A glycine, the one amino acid with no side chain, lies in a helix amid the charged and hydrophobic residues of this site on a dUTPase from Bacillaceae. The binder is an 84-residue minibinder, largely helical, with a loop at its N-terminus.

Target sequence: MTLKNWFEKQRKLDHYIETTQAVTQDSLFTKKQVAFLVELGELANETRCFKFWSKKPASEKSIILEEYIDGFHFLLSLGIELGFENETEWKEEQVDTDLTSLFKGMYQELAVLSPEVNIEKYQHLFSMYISLGSALGFTRAEMEAAYDEKNAINYQRQESGY

Starting binder: SRFFSSDDDDEDREKEKDAIPLVGFVMYIFLQEHPNVSEDVQELIDEIYDAAQALAYSDDDDVDELMERLLDLITEAVEFFASQ

Here is the predicted structure of the unmutated complex.
Amino acid sequence: MTLKNWFEKQRKLDHYIETTQAVTQDSLFTKKQVAFLVELGELANETRCFKFWSKKPASEKSIILEEYIDGFHFLLSLGIELGFENETEWKEEQVDTDLTSLFKGMYQELAVLSPEVNIEKYQHLFSMYISLGSALGFTRAEMEAAYDEKNAINYQRQESGY
Amino acid sequence: SRFFSSDDDDEDREKEKDAIPLVGFVMYIFLQEHPNVSEDVQELIDEIYDAAQALAYSDDDDVDELMERLLDLITEAVEFFASQ
């Protein structure tokens, strides 16, 4: 599946949700940005990478993948809000295998992301999130399957919420 | 995540209670390291730290109110960074 197809699916989902919820566009960027910051915290907590005082293992891979895909929905949605869906490419970077450093970088870039146009900053954030997924041990095929499953669930929730 | 999740609302709330203080402390660190620390920014720094600590150590009775407070402060931090 091409990245353009992922943005297309996300755009349709976002439009469906926003129409069904009668949401105004004026406040969505910051709300999605904050929601993604919270989702990064949920993902980090499942990995336990920063808990050096604990010997508890990370959560099962399926649980971590679910949280990762929730964050991926926000990442795609932010790209659509910024208008970068046609100019964003799947780019691999050299991966820092230290998860704590990857999360810190994600927080730093996401916290200062502006609604003003800066495609290079969004593309960097996107590449960092892809690199985080690779460091967590996920293949592109696993990410695609989990995205499609979650996307279908999100439509079901909206249709049944009448 | 509540926005893109089909999980039980109680599970989402538990995940959020654990994650939101982490985000608060991260914003606290980033604000302290910012080169333009005015008195208004210093007040935000102090409020975020206190709110993150209050939520992290809260019991079940106050969680919703403390989460809403900290999310508002995180939003203020994000808006500050966007204005720079």

All structures and binding effects here are computed estimates that no experiment has tested. Each mutant is compared with the parent, the best design up to that point. Substitutions are always in the binder, and the residues they are described as contacting belong to the target.

What does F4Y do in the N-terminal loop? The binder's Phe4 rests against the target's Leu13, His73, Phe74 and Asn154. Predicted affinity increases, and this mutant becomes the parent. Tyr4 keeps its ring against Leu13, His73 and Phe74, reaches Ile17, and hydrogen-bonds to Gln10 and Asp14. The pocket seems to suit tyrosine because it offers hydrophobic walls for the ring and polar partners for the hydroxyl.

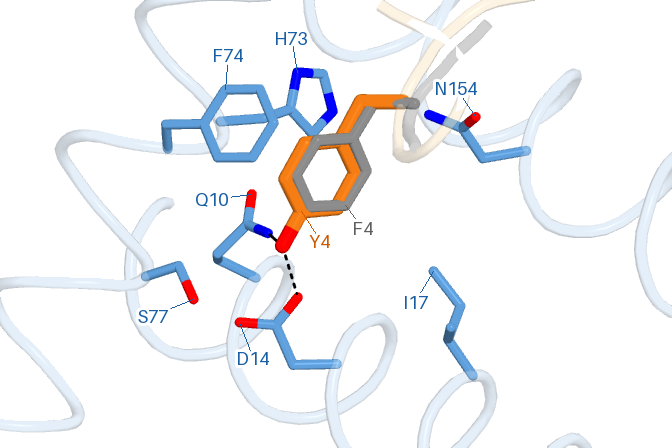
F4Y, with the old side chain in gray, the new one in orange and target residues, including Gln10, Asp14, His73 and Phe74, in blue. In every panel, a dashed line is a polar contact in that particular model; the text goes by what most predictions agree on, which may be fewer bonds.

How does I74L fare in the third helix? The binder's Ile74 sits against the target's Val34. The swap is predicted to impair binding. Leu74 only grazes Val34, and the binder's Phe30 loses contact with Ala111. Leucine is the same size as isoleucine but branches farther from the backbone, which probably fits this spot less well.

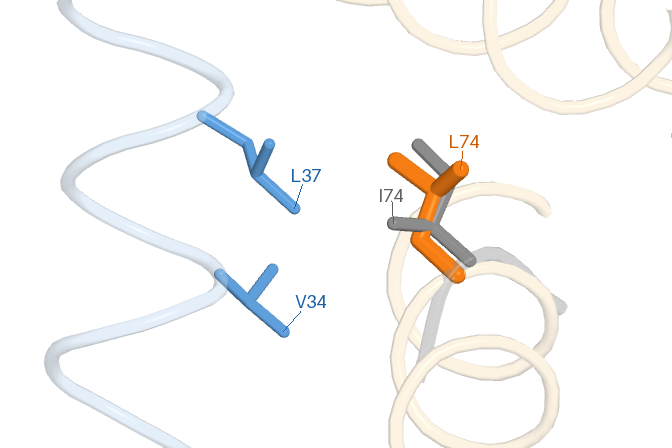
I74L beside the target's Val34 and Leu37.

What follows from S5Y+E16H+F30H? The binder's Ser5 makes a backbone hydrogen bond to Arg157. In its first helix, Glu16 lies near the like-charged Glu42, and Phe30 covers Tyr107, Gln108 and Ala111. Predicted affinity decreases sharply. Tyr5 takes over the pocket, displacing Tyr4 from Gln10 and Leu13. His16 hydrogen-bonds to Glu42, while His30 retains only Gln108. The shifted loop and reduced helix packing may outweigh the new contacts, though the three effects cannot be separated.

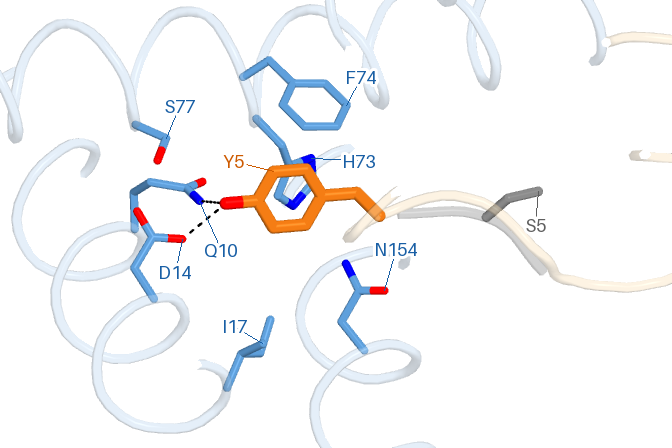
S5Y near the target's Gln10, Asp14, His73 and Phe74, with the old binder laid onto the new pose.

Does E79Q make a difference? The binder's Glu79, in the third helix, has no consistent partner on the target. The substitution is predicted to be neutral, and the parent stays. Gln79 brushes Thr30, and the binder's Phe3 picks up Ala35. A charge on the fringe of the interface apparently counts for little here.

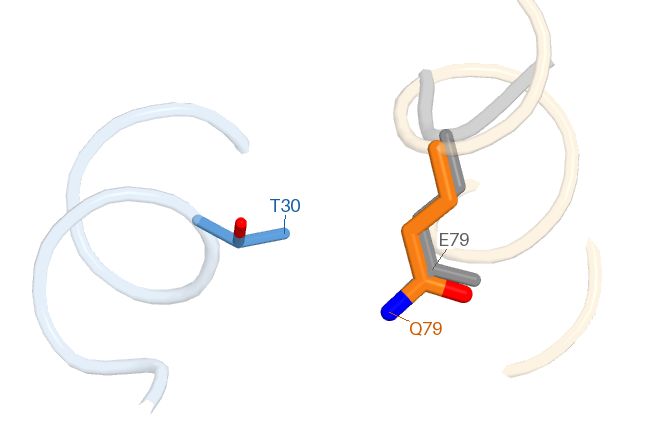
E79Q beside the target's Thr30.

What about S6D+V78H+A82Q? The binder's Ser6 touches Ile153 from the loop, while in the third helix Val78 meets Gln33 and Ala82 skims Ser114. The combination is predicted to be very harmful. The modeled placement becomes unreliable, so new contacts cannot be read. A bulky, polar histidine may not fit where valine did, but no substitution can be singled out.

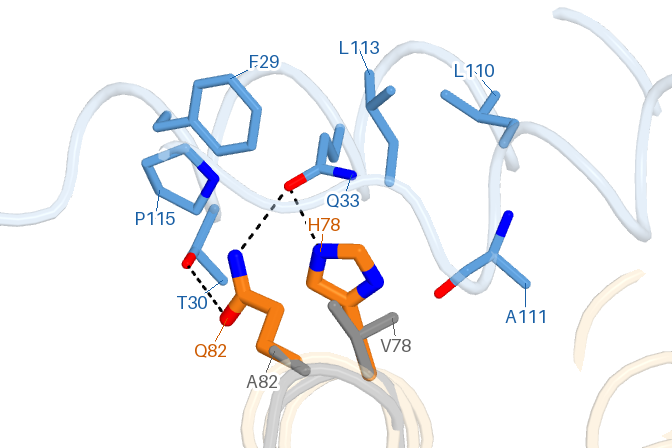
V78H and A82Q near the target's Thr30, Gln33, Ala111 and Leu113.

How does the first helix take D9E+A19L+M27F? The binder's Asp9 lightly touches Tyr162, Ala19 lies against Gly41 and Glu42, and Met27 contacts Ala111. These changes are predicted to diminish binding greatly, leaving no dependable model of the complex. Glycine and alanine let helices approach closely, so larger side chains opposite them could force the surfaces apart. That is an inference about the group as a whole.

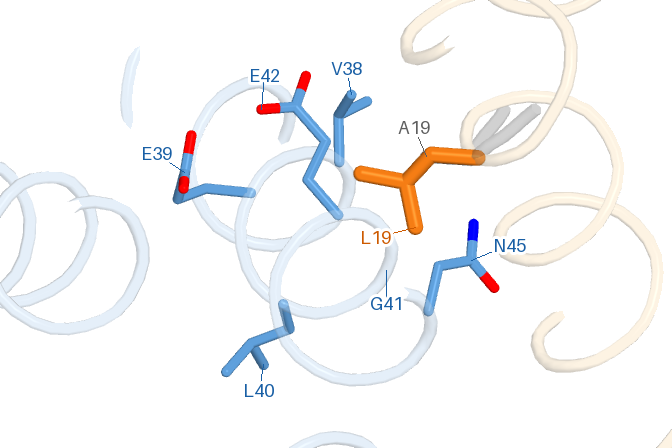
A19L by the target's Val38, Gly41, Glu42 and Asn45, with the mutant laid onto the earlier design's pose.

What is the effect of V23A? From the middle of the first helix, the binder's Val23 contacts Leu37 and Tyr107. Predicted affinity decreases. Ala23 still touches Leu37 but no longer reaches Tyr107, suggesting that valine's extra methyl groups fill useful hydrophobic space.

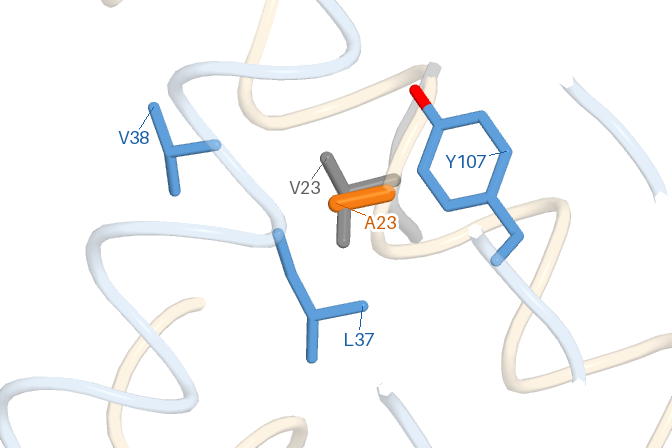
V23A with the target's Leu37, Val38 and Tyr107.

Where does S6G+I74L+F81L lead? The binder's Ser6 touches Ile153, Ile74 meets Val34, and Phe81, late in the third helix, leans on Val112. The set is predicted to be deleterious. Gly6 makes a backbone hydrogen bond to Arg157 and Leu81 contacts Ala111 and Val112, but Leu74 has no steady partner and the binder's Phe30 again loses Ala111. Since I74L alone had a similar predicted effect, it may account for the decline.

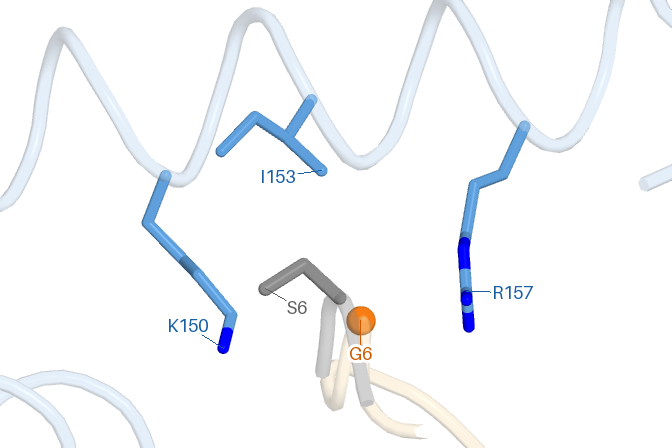
S6G near the target's Lys150, Ile153 and Arg157.

What happens with A19G? The binder's Ala19 sets its methyl group against Gly41 and Glu42. Removing that group is predicted to impair binding severely, and the binder can no longer be placed with confidence. As a lone substitution, this points directly to position 19. Glycine probably both leaves a gap and makes the helix less stable.

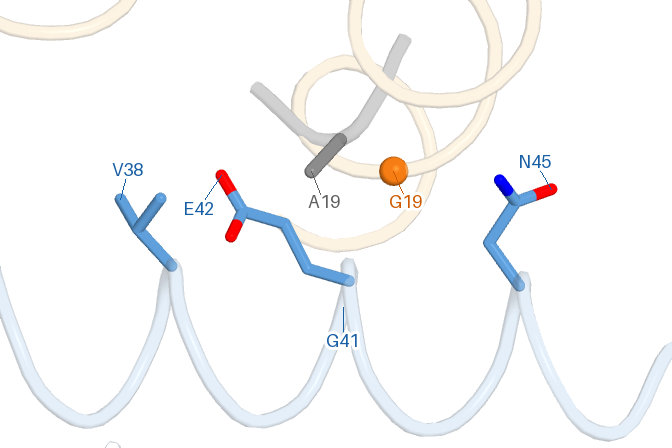
A19G opposite the target's Val38, Gly41, Glu42 and Asn45.

How does R2Q+M27R+L71Y compare? The binder's Arg2 skims Arg157 and Tyr162, Met27 contacts Ala111, and Leu71 in the third helix grazes Val34 and Val38. Predicted affinity decreases steeply, with no trustworthy arrangement of the two proteins. A charge facing the nonpolar Ala111 could be costly, as could a large ring at position 71, but neither is tested alone.

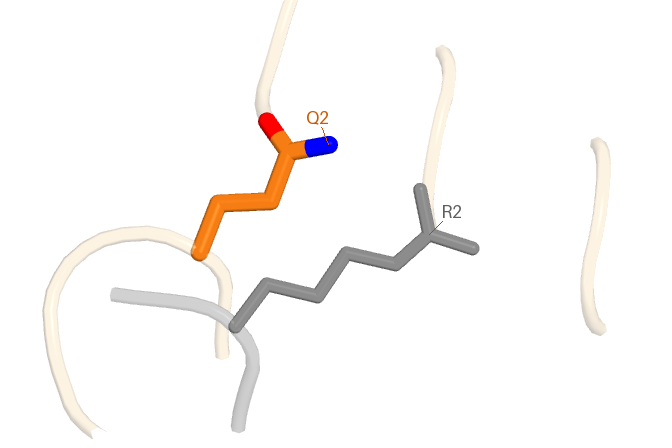
R2Q, with no target residue close enough to be drawn.

What comes of F3P+S6L+L71H? In the binder's loop, Phe3 lies against Ile17 and Phe74, and Ser6 against Ile153; Leu71 sits at the edge of Val34 and Val38. This mutant is predicted to be strongly deleterious, and its position on the target is uncertain. Proline removes an aromatic contact and constrains the backbone next to the binder's Tyr4, a plausible cause, although the other two changes may contribute.

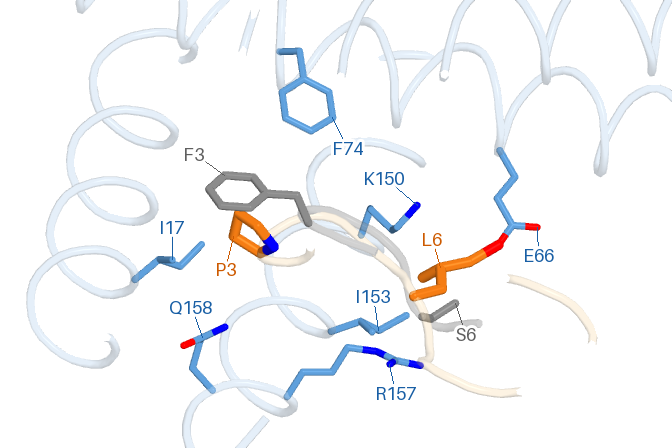
S6L and F3P near the target's Ile17, Phe74, Ile153 and Arg157.

What does E16Y do on its own? The binder's Glu16 sits close to the target's Glu42, negative charge beside negative charge. The substitution is predicted to diminish binding drastically, and no reliable complex emerges. The parent's contacts do not explain this. Both aromatic replacements tried here, histidine in company and tyrosine alone, occur in poorly predicted binders, so removing an apparent repulsion is no guarantee of a gain.

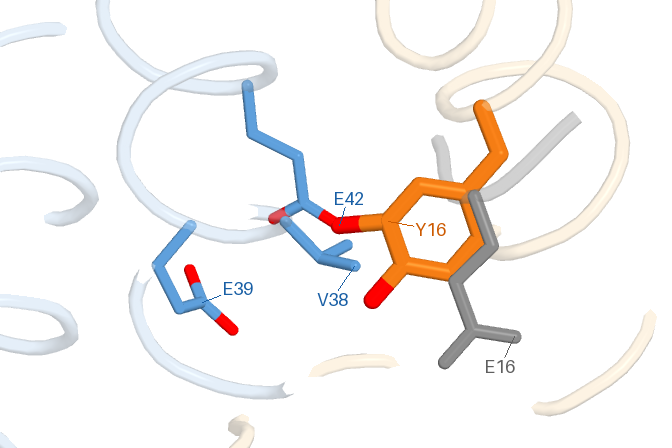
E16Y beside the target's Val38, Glu39 and Glu42.

How does S5G+F30M+T75E turn out? The binder's Ser5 bonds through its backbone to Arg157, Phe30 covers Tyr107, Gln108 and Ala111, and Thr75 in the third helix just reaches Thr30 and Val34. The trio is predicted to boost binding and is carried forward in the new parent. Gly5 makes backbone hydrogen bonds to Lys150 and Asn154, Met30 keeps Gln108 and Ala111, and Glu75 rests on Thr30 while forming a salt bridge with Lys31.

The loop also resettles: the binder's Ser1 leaves Phe74 and bonds through its backbone to Arg157, Arg2 bonds likewise to Gln21, Phe3 gains Leu28, and Asp7 escapes the like charges of Glu66 and Glu67. Glycine's flexibility and the new charge pair may both help, but the credit belongs to the three substitutions together.

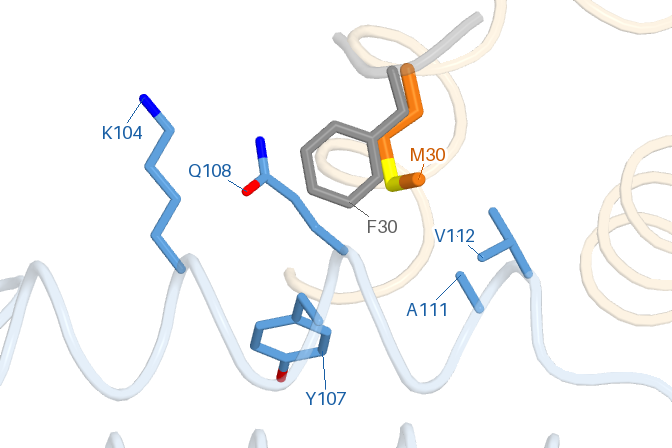
F30M with the target's Tyr107, Gln108, Ala111 and Val112.

What does D7K+D12E+I20T change? The binder's Asp7 and Asp12 now have no regular target contacts, while Ile20 in the first helix sits against Val38. The combination is predicted to be harmless but no better, so the parent is kept. Lys7 brushes Glu66, Glu12 approaches the like-charged Glu39 and Glu42, and Thr20 only grazes Val38. Elsewhere the binder's Ser1 gains Phe74 and Val23 gains Tyr107, while backbone bonds to Gln21 and Arg157 are lost. Small gains and losses may cancel.

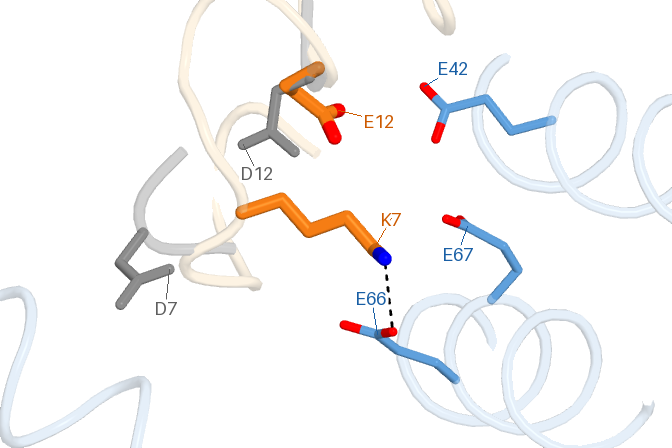
D12E and D7K near the target's Glu42, Glu66 and Glu67.

What is the result of F3L+Y4F+A19M? The binder's Phe3 now nestles among Leu28, Lys31, Lys32, Ala35 and Phe74. Tyr4 fills its pocket and hydrogen-bonds to Gln10, Asp14 and Ser77, and Ala19 faces Gly41 and Glu42. Predicted affinity decreases dramatically, and the binding mode is unresolved. Y4F removes the hydroxyl, but the starting design had a defined interface without it, so crowding by Met19 or the loss of the ring at position 3 probably contributes too.

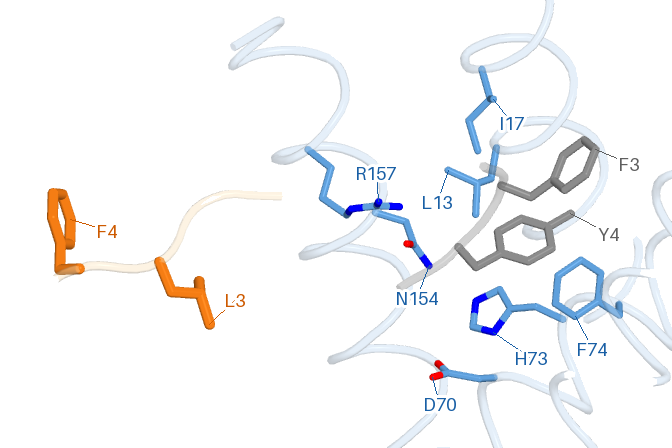
Y4F and F3L near the target's Leu13, Ile17, His73 and Phe74, with the mutant laid onto the earlier design's pose.

How does D18E+A19Q+F81L perform? The binder's Asp18 lightly touches Asn45, Ala19 lies against Gly41 and Glu42, and Phe81 covers Ala111 and Val112. The changes are predicted to be highly harmful, with no credible placement of the binder. Leu81 appeared earlier in a mutant that kept a defined interface, which casts suspicion on Gln19 without isolating it. Every mutant that replaces Ala19 shows a large predicted loss.

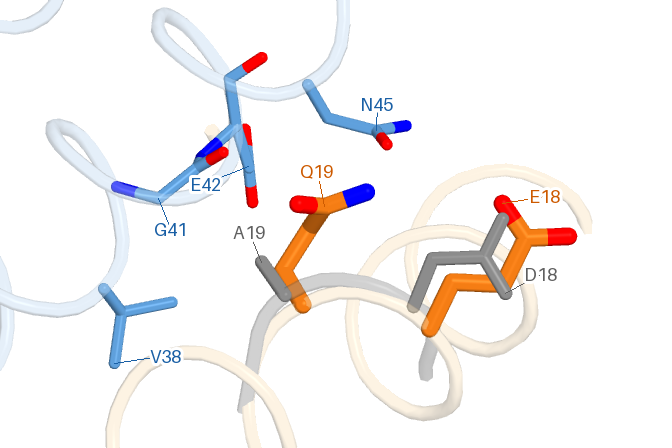
A19Q and D18E by the target's Val38, Gly41, Glu42 and Asn45.

The best design overall is F4Y+S5G+F30M+T75E. It is predicted to bind far better than the starting binder, and its interface is modeled with confidence.

Final binder: SRFYGSDDDDEDREKEKDAIPLVGFVMYIMLQEHPNVSEDVQELIDEIYDAAQALAYSDDDDVDELMERLLDLIEEAVEFFASQ

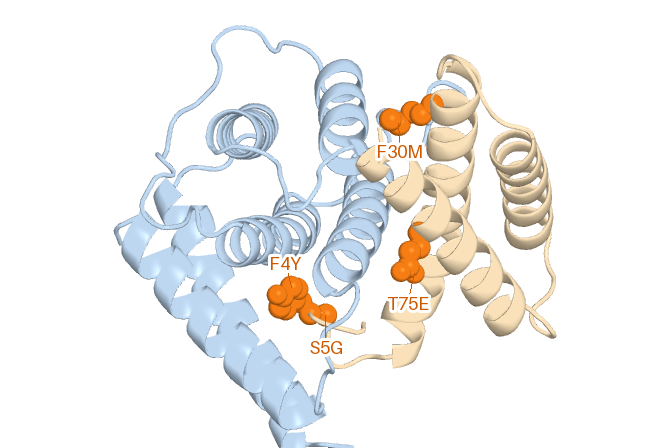
The final complex, with the target in pale blue, the binder in pale orange and side chains that differ from the start as orange spheres.

What, then, does this target want from a binder? In the loop, the predictions favor tyrosine at position 4, with its ring against the target's His73 and Phe74 and its hydroxyl near Gln10, Asp14 and Ser77. Phenylalanine at position 3 adds packing beside it. Along the first helix they favor alanine at position 19, opposite the target's Gly41, and valine at 23 against Leu37. The binder's Leu22, Val26 and Met27 extend this hydrophobic face, though none is tested alone. In the third helix, isoleucine at position 74 suits the target's Val34, with the binder's Val78 and Phe81 continuing the contact. Glycine at 5, methionine at 30 and a glutamate at 75 that pairs with the target's Lys31 are favored as a set.

The predictions argue against glycine at position 19, alanine at 23, leucine at 74 and tyrosine at 16. With less certainty, since they come only in combinations, they also disfavor larger side chains at 19, bulky aromatic or charged ones at 27, and a second tyrosine at 5 that competes for the pocket.